Editing a nanobody against an FHA domain-containing protein

The target is an FHA domain-containing protein from Chloroflexota: MSKSNGEISITFMSGPRDGEKIPFDQPGRGKERIITIGRRETCDIHLGSDNQVSRLHARLGCESVEVTASESVTSPYMLQFWLEDGGSRNGTFIEKNPEPIKQRITLRPGTLFRIGRTWLRLDVPLTFDS

The starting binder is a nanobody (VHH): QVQLVESGGGLVQAGGSLRLSCAVSGRTSSLNAYGWFRQAPGKEREFVAGIEWSTGSTYVADSAKGRFTISRDNAKNSVYLQMDSLKPEDTALYYCAATFAGLNPRTQGDGMWAYWGQGTQVTVSS

In silico complex, binder last:
Amino acid sequence: MSKSNGEISITFMSGPRDGEKIPFDQPGRGKERIITIGRRETCDIHLGSDNQVSRLHARLGCESVEVTASESVTSPYMLQFWLEDGGSRNGTFIEKNPEPIKQRITLRPGTLFRIGRTWLRLDVPLTFDS
Amino acid sequence: QVQLVESGGGLVQAGGSLRLSCAVSGRTSSLNAYGWFRQAPGKEREFVAGIEWSTGSTYVADSAKGRFTISRDNAKNSVYLQMDSLKPEDTALYYCAATFAGLNPRTQGDGMWAYWGQGTQVTVSS
């Protein structure tokens, strides 16, 4: 398997794939990467066995955004994440909230979300130290 | 992985009692609530009772109110269902389940529950 240290990943938190991680490369500086989630085979996260998932159910975005604050940091770019329902039949849910998301929302690393019967978690590596 | 193992099922006379146990193991820190579902032959799996781990708040389906009590034991990482005044219509396969969601009317559907046990059979004879 390739090295995945420092990679963004989506972790399955339920179902037959529980514990599986799907790694994704970070976007280039100032760029955005969009991860599609759905029952269609062409989605980046393919949930084909979950009959409550729409074909193009949701999108997860990862954006490399320039830090404009006047601060001394090791990198002038930081990652921002968002989650958006794609017009699904059953909705997209985050953590304990019983209401489906109604618009694009900012997603924090470690946040759990549910699509159909499938629970997922956004994992982002933290800075390593000695 | 999170694992749920039920025990305590069996054959009991109508009007009797049983106590079901669910031993919980694995990574449980993100799980918010635990509960019991049951499925009788030819029927859909239905919610019976649930408990939010951090608060101890409970929720019991109408069919079980006044007869069934859900509880937890922090030290043993276990959830219990005390079933009293059992009726033949309580005959079913009983499943322990866990979820990341909060308990409310919308979390009573089985699709929101992330982990499931294998089930323990309860049979109530007339």

The site combines the target's strand residues Leu112, Arg114 and Trp119 with loop residues including Met13, Asp18, Lys96, Pro98 and Arg117. The nanobody reaches it mainly through its CDR3 loop, while Asn32 in its CDR1 meets target Lys96. Numbering is sequential along each chain and follows no antibody scheme. All structures and binding changes here are computed predictions, not measurements.

1. The first mutant carries Phe100Arg, at a CDR3 ring that rests against target Met13, Leu112 and Trp119. The edit is predicted to be severely damaging. The mutant has no reliable placement on the target, probably because a charged side chain is a poor partner for this nonpolar patch.

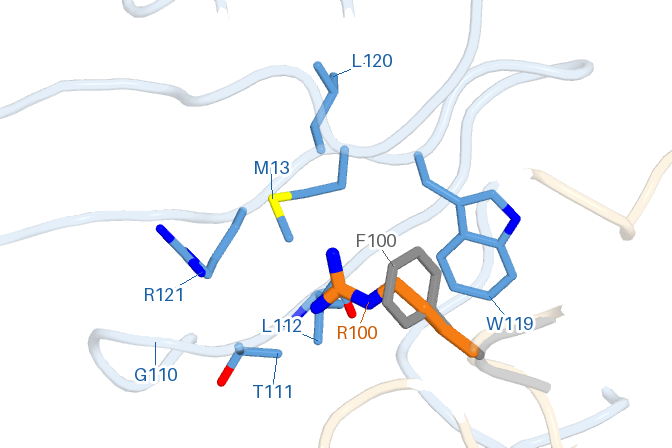
Phe100Arg is overlaid on the earlier pose, with the old side chain gray, the new one orange and target residues, including Met13, Leu112 and Trp119, blue. Each close-up shows one of several predicted models, with close polar atoms joined by dashes; a bond that most other predictions lack is treated as absent in the text.

2. Ala114Met lengthens a CDR3 side chain that sits against target Trp119. Predicted affinity falls sharply, and no dependable bound structure emerges. The space beside the tryptophan may be fitted closely to a methyl group.

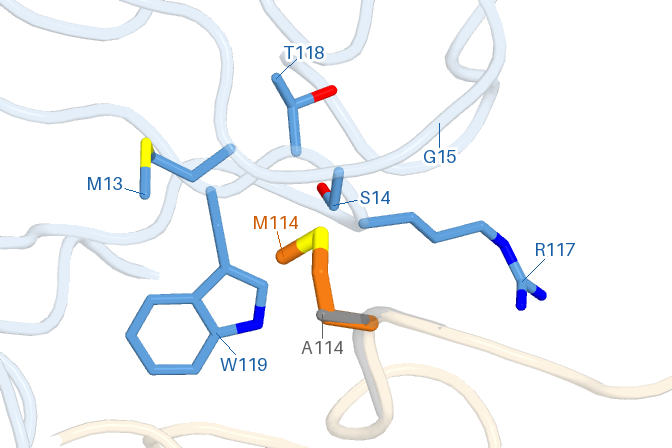
Ala114Met is superimposed on the earlier pose near target Met13, Ser14 and Trp119.

3. Binder Ala101 also touches target Trp119, and Ala101Phe gives it an aromatic ring. The result is a large predicted loss, with the binding geometry left uncertain. Aromatic rings can stack, but they need room, which this position seems to lack.

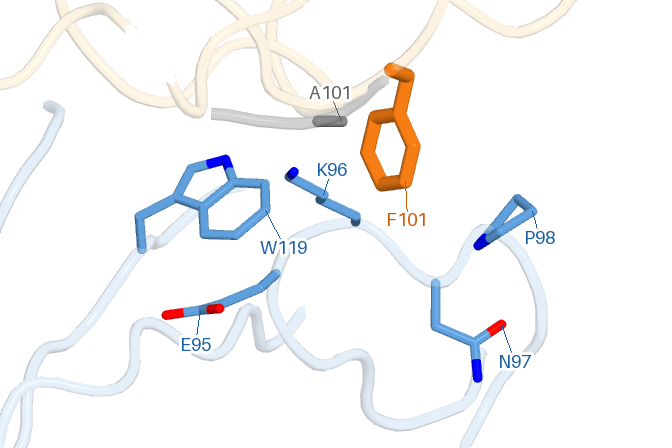
Ala101Phe is shown with target Glu95, Lys96, Pro98 and Trp119.

4. Ala101Gly removes the methyl group with which the same binder residue meets target Trp119. Predicted binding is greatly reduced, and the nanobody cannot be placed with confidence. Glycine gives up packing and loosens the backbone. Together with the phenylalanine result, this suggests that alanine is about the size the position needs.

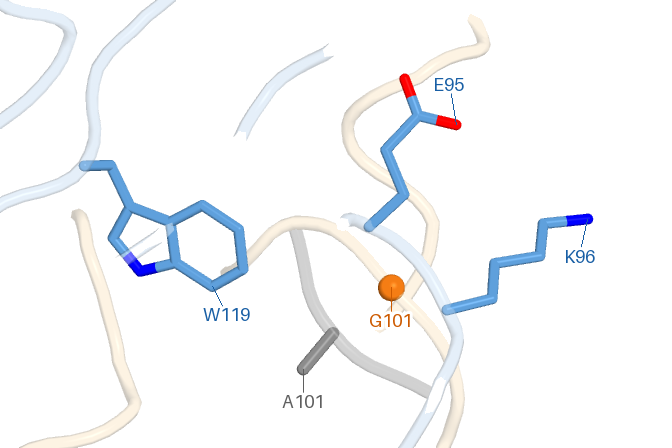
Ala101Gly appears beside target Glu95, Lys96 and Trp119.

5. Ala114Pro puts a compact, rigid ring in place of the binder's other alanine on target Trp119. This is predicted to be highly damaging, and it yields no trustworthy complex. Proline adds bulk, restricts the backbone and removes an amide hydrogen, any of which could disturb a close fit.

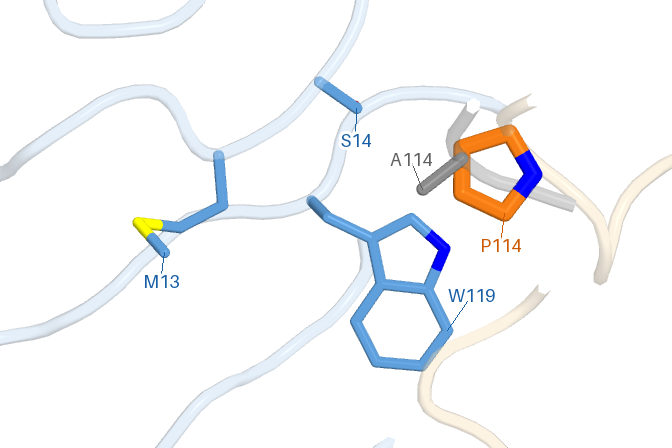
Ala114Pro is drawn with target Met13, Ser14 and Trp119.

6. This mutant pairs Phe100Glu with Gly111Gln. Binder Phe100 covers target Met13, Leu112 and Trp119, while binder Gly111 only grazes target Arg114, Gly116 and Arg117. Predicted affinity falls steeply, and the new contacts cannot be established. A charge on the nonpolar patch is again a likely cause, although the glycine edit may contribute.

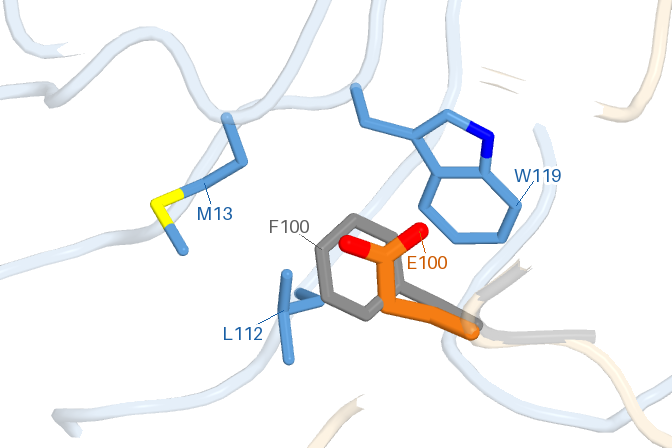
Phe100Glu is laid onto the earlier pose by target Met13, Leu112 and Trp119.

7. Leu103Tyr and Asn104Asp alter neighbours in CDR3. The leucine has no lasting contact with the target, and the asparagine just brushes target Pro98. Together the edits bring a large predicted loss and leave no reliable bound arrangement. Such sparse original contacts do not explain the result, and neither edit can be singled out.

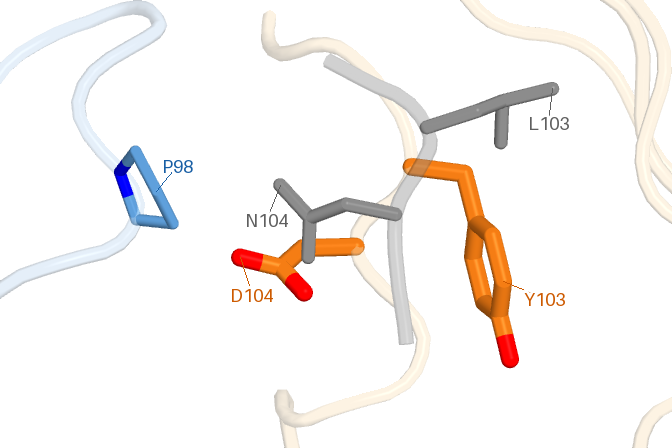
Leu103Tyr and Asn104Asp are shown with target Pro98.

8. Ala114Ser adds only a hydroxyl to the binder methyl group lying on target Trp119. Predicted binding is strongly reduced, and the mutant's position on the target is unresolved. With methionine and proline also disfavored, this spot appears to need both the small size and the nonpolar character of alanine. The starting nanobody remains the best design so far.

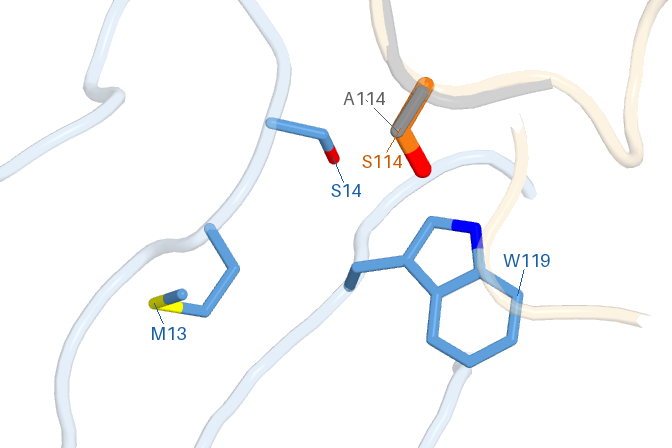
Ala114Ser is overlaid on the earlier pose with target Met13, Ser14 and Trp119.

9. Thr107Ser trims a methyl group from a CDR3 residue that makes no consistent target contact. The edit is predicted to be advantageous, and this mutant becomes the best design so far. Serine does not engage the target either, but binder Asn104 now packs against target Pro98. Removing threonine's branch may let the loop settle differently.

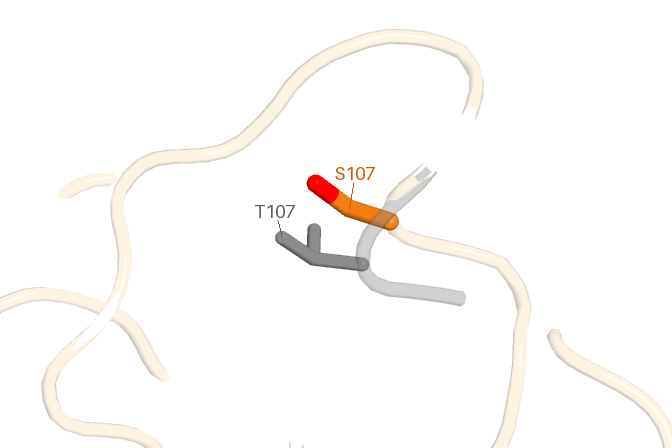
Thr107Ser is shown with no target residue close enough to draw.

10. Asn32Tyr and Tyr115His are added to the Ser107 design, in which binder Asn32 leans on target Lys96 and binder Tyr115 hydrogen-bonds to the backbone of target Met13. Predicted affinity rises, and both edits are carried forward. Each new residue keeps its predecessor's contact. Tyrosine may offer the lysine a broader surface, or histidine may make the hydrogen bond with less bulk, but their contributions cannot be separated.

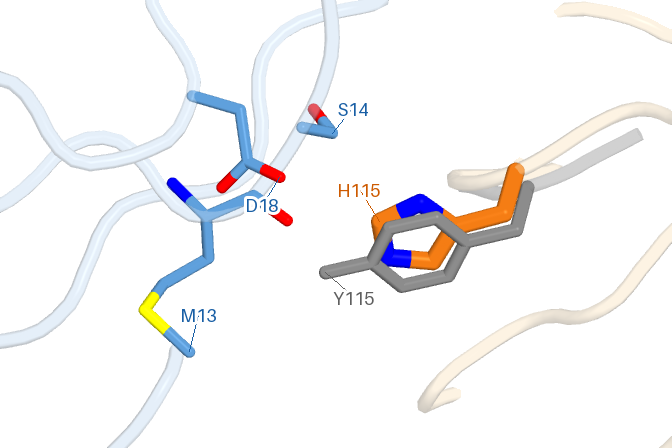
Tyr115His appears with target Met13, Ser14 and Asp18.

11. Leu103Ser places a small polar side chain at a CDR3 position with no persistent target contact. A large predicted loss follows, so leucine stays. The serine also makes no steady contact, but the backbone hydrogen bond between binder Gly102 and target Lys96 disappears, as does the packing of binder Asn104 on target Pro98. Leucine probably supports the loop's shape, which would also fit the earlier mutant containing Leu103Tyr.

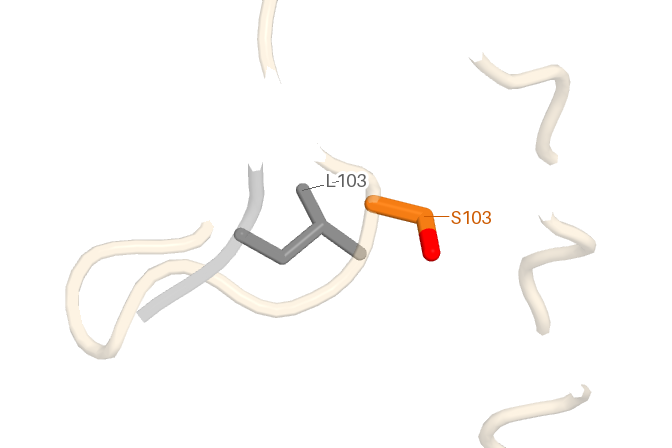
Leu103Ser is pictured without target residues, as none lies near enough.

12. Phe100Ala removes the binder ring that spans target Met13, Leu112 and Trp119, without introducing a charge. Predicted binding is drastically reduced, and no convincing complex is modelled. The earlier losses at this position therefore seem to involve more than charge, with the ring's own packing likely to matter.

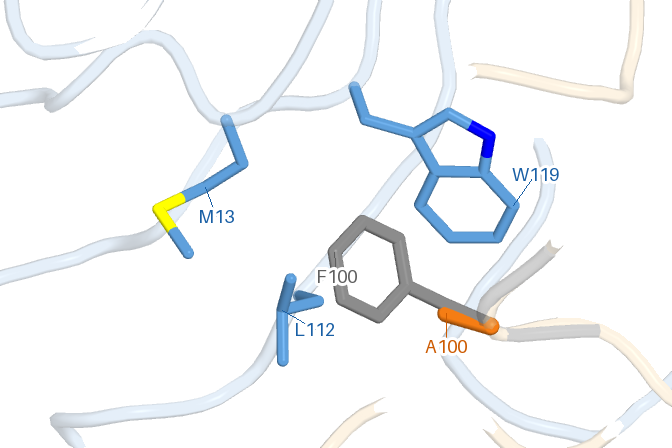
Phe100Ala is superimposed on the earlier pose beside target Met13, Leu112 and Trp119.

13. Met112Phe comes together with Ala114Asn. Binder Met112 lies against target Arg114 and hydrogen-bonds through its backbone to target Trp119, which binder Ala114 also touches. The pair is predicted to be very damaging, and its contacts are uncertain. A larger, polar asparagine fits the pattern of losses at binder position 114, but this mutant alone cannot divide the blame.

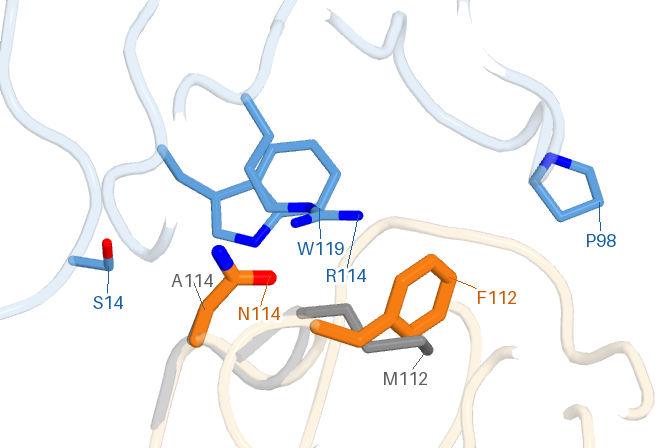
Ala114Asn and Met112Phe are laid onto the earlier pose with target Ser14, Pro98, Arg114 and Trp119.

14. Phe100Leu and Asn104Met both introduce nonpolar side chains. Binder Phe100 sits on target Met13, Leu112 and Trp119, and binder Asn104 on target Pro98. Predicted affinity falls far below that of the best design so far, with no dependable placement. Leucine may be unable to replace a broad, flat ring, though the methionine could also be responsible.

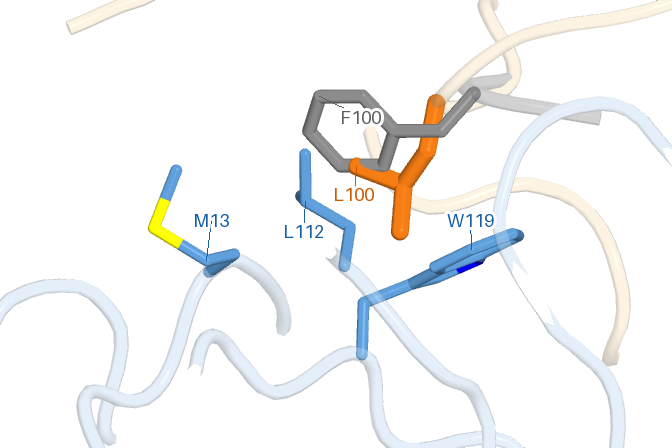
Phe100Leu is overlaid on the earlier pose near target Met13, Leu112 and Trp119.

15. Gly109Pro exchanges the most flexible residue for the most constrained, at a CDR3 position with no regular target contact. It gives a predicted gain and joins the best design so far. Proline makes no lasting contact either, and binder Asn104 no longer packs against target Pro98, so the contacts do not explain the gain. Proline may stiffen the loop in a shape suited to the site.

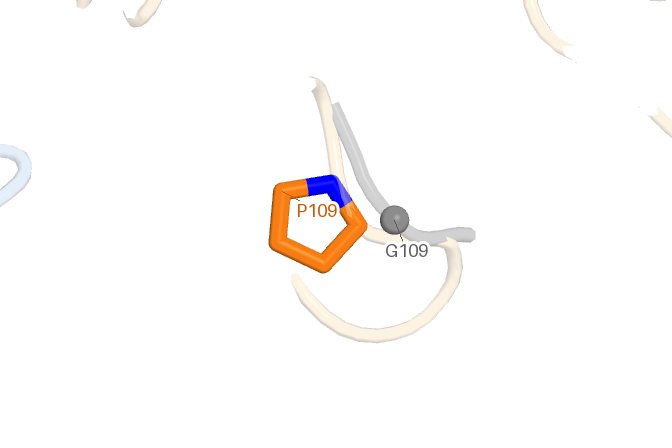
Gly109Pro is shown with no target residue within drawing range.

16. Met112Phe is now made alone, in a design where the methionine's only steady contact is its backbone hydrogen bond to target Trp119. Predicted binding is greatly reduced, and methionine is retained. Phenylalanine keeps that bond, and binder Ala101 gains packing against target Lys96, so no lost contact accounts for the outcome. A rigid ring may fit less well here than a flexible chain.

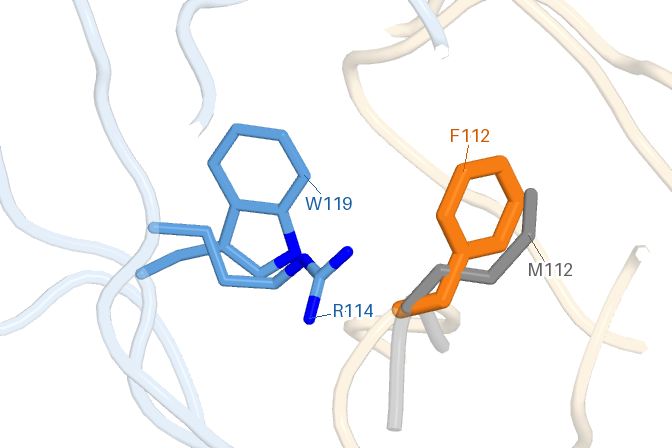
Met112Phe is drawn with target Arg114 and Trp119.

The best design overall is mutant 15, which carries Asn32Tyr, Thr107Ser, Gly109Pro and Tyr115His. Its predicted binding is greatly improved over the start, and its interface is modelled with moderate confidence.

Its sequence is: QVQLVESGGGLVQAGGSLRLSCAVSGRTSSLYAYGWFRQAPGKEREFVAGIEWSTGSTYVADSAKGRFTISRDNAKNSVYLQMDSLKPEDTALYYCAATFAGLNPRSQPDGMWAHWGQGTQVTVSS

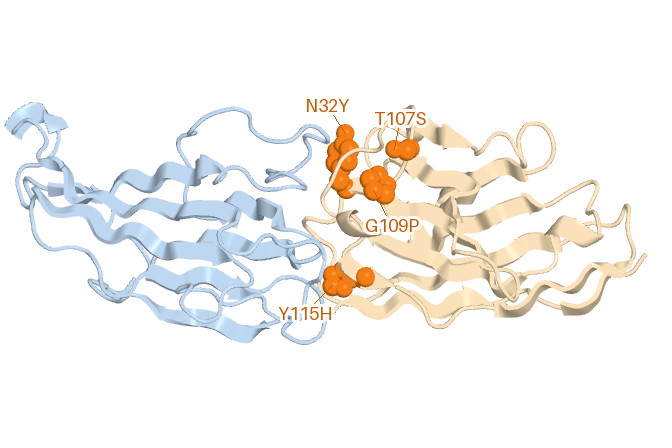
The final complex has the target in pale blue and the binder in pale orange, with side chains that differ from the start as orange spheres.

The predictions favor a binder that fits closely around target Trp119. Binder Phe100 supplies an aromatic ring across that tryptophan and target Met13 and Leu112, while binder Ala101 and Ala114 provide small nonpolar contacts. Binder Met112 adds a backbone hydrogen bond to the same tryptophan, and its flexible side chain is preferred to phenylalanine. Around this core, binder Tyr32 packs against target Lys96, binder Gly102 hydrogen-bonds to that lysine's backbone, and binder His115 hydrogen-bonds to the backbone of target Met13. The tyrosine and histidine are supported only as a pair.

Away from direct contact, the predictions favor Leu103, Ser107 and Pro109 in CDR3, probably for their effect on loop shape. They argue against a charged or smaller residue at binder position 100, against either adding bulk to or stripping the binder's Ala101, and against a larger, polar or rigid replacement for its Ala114.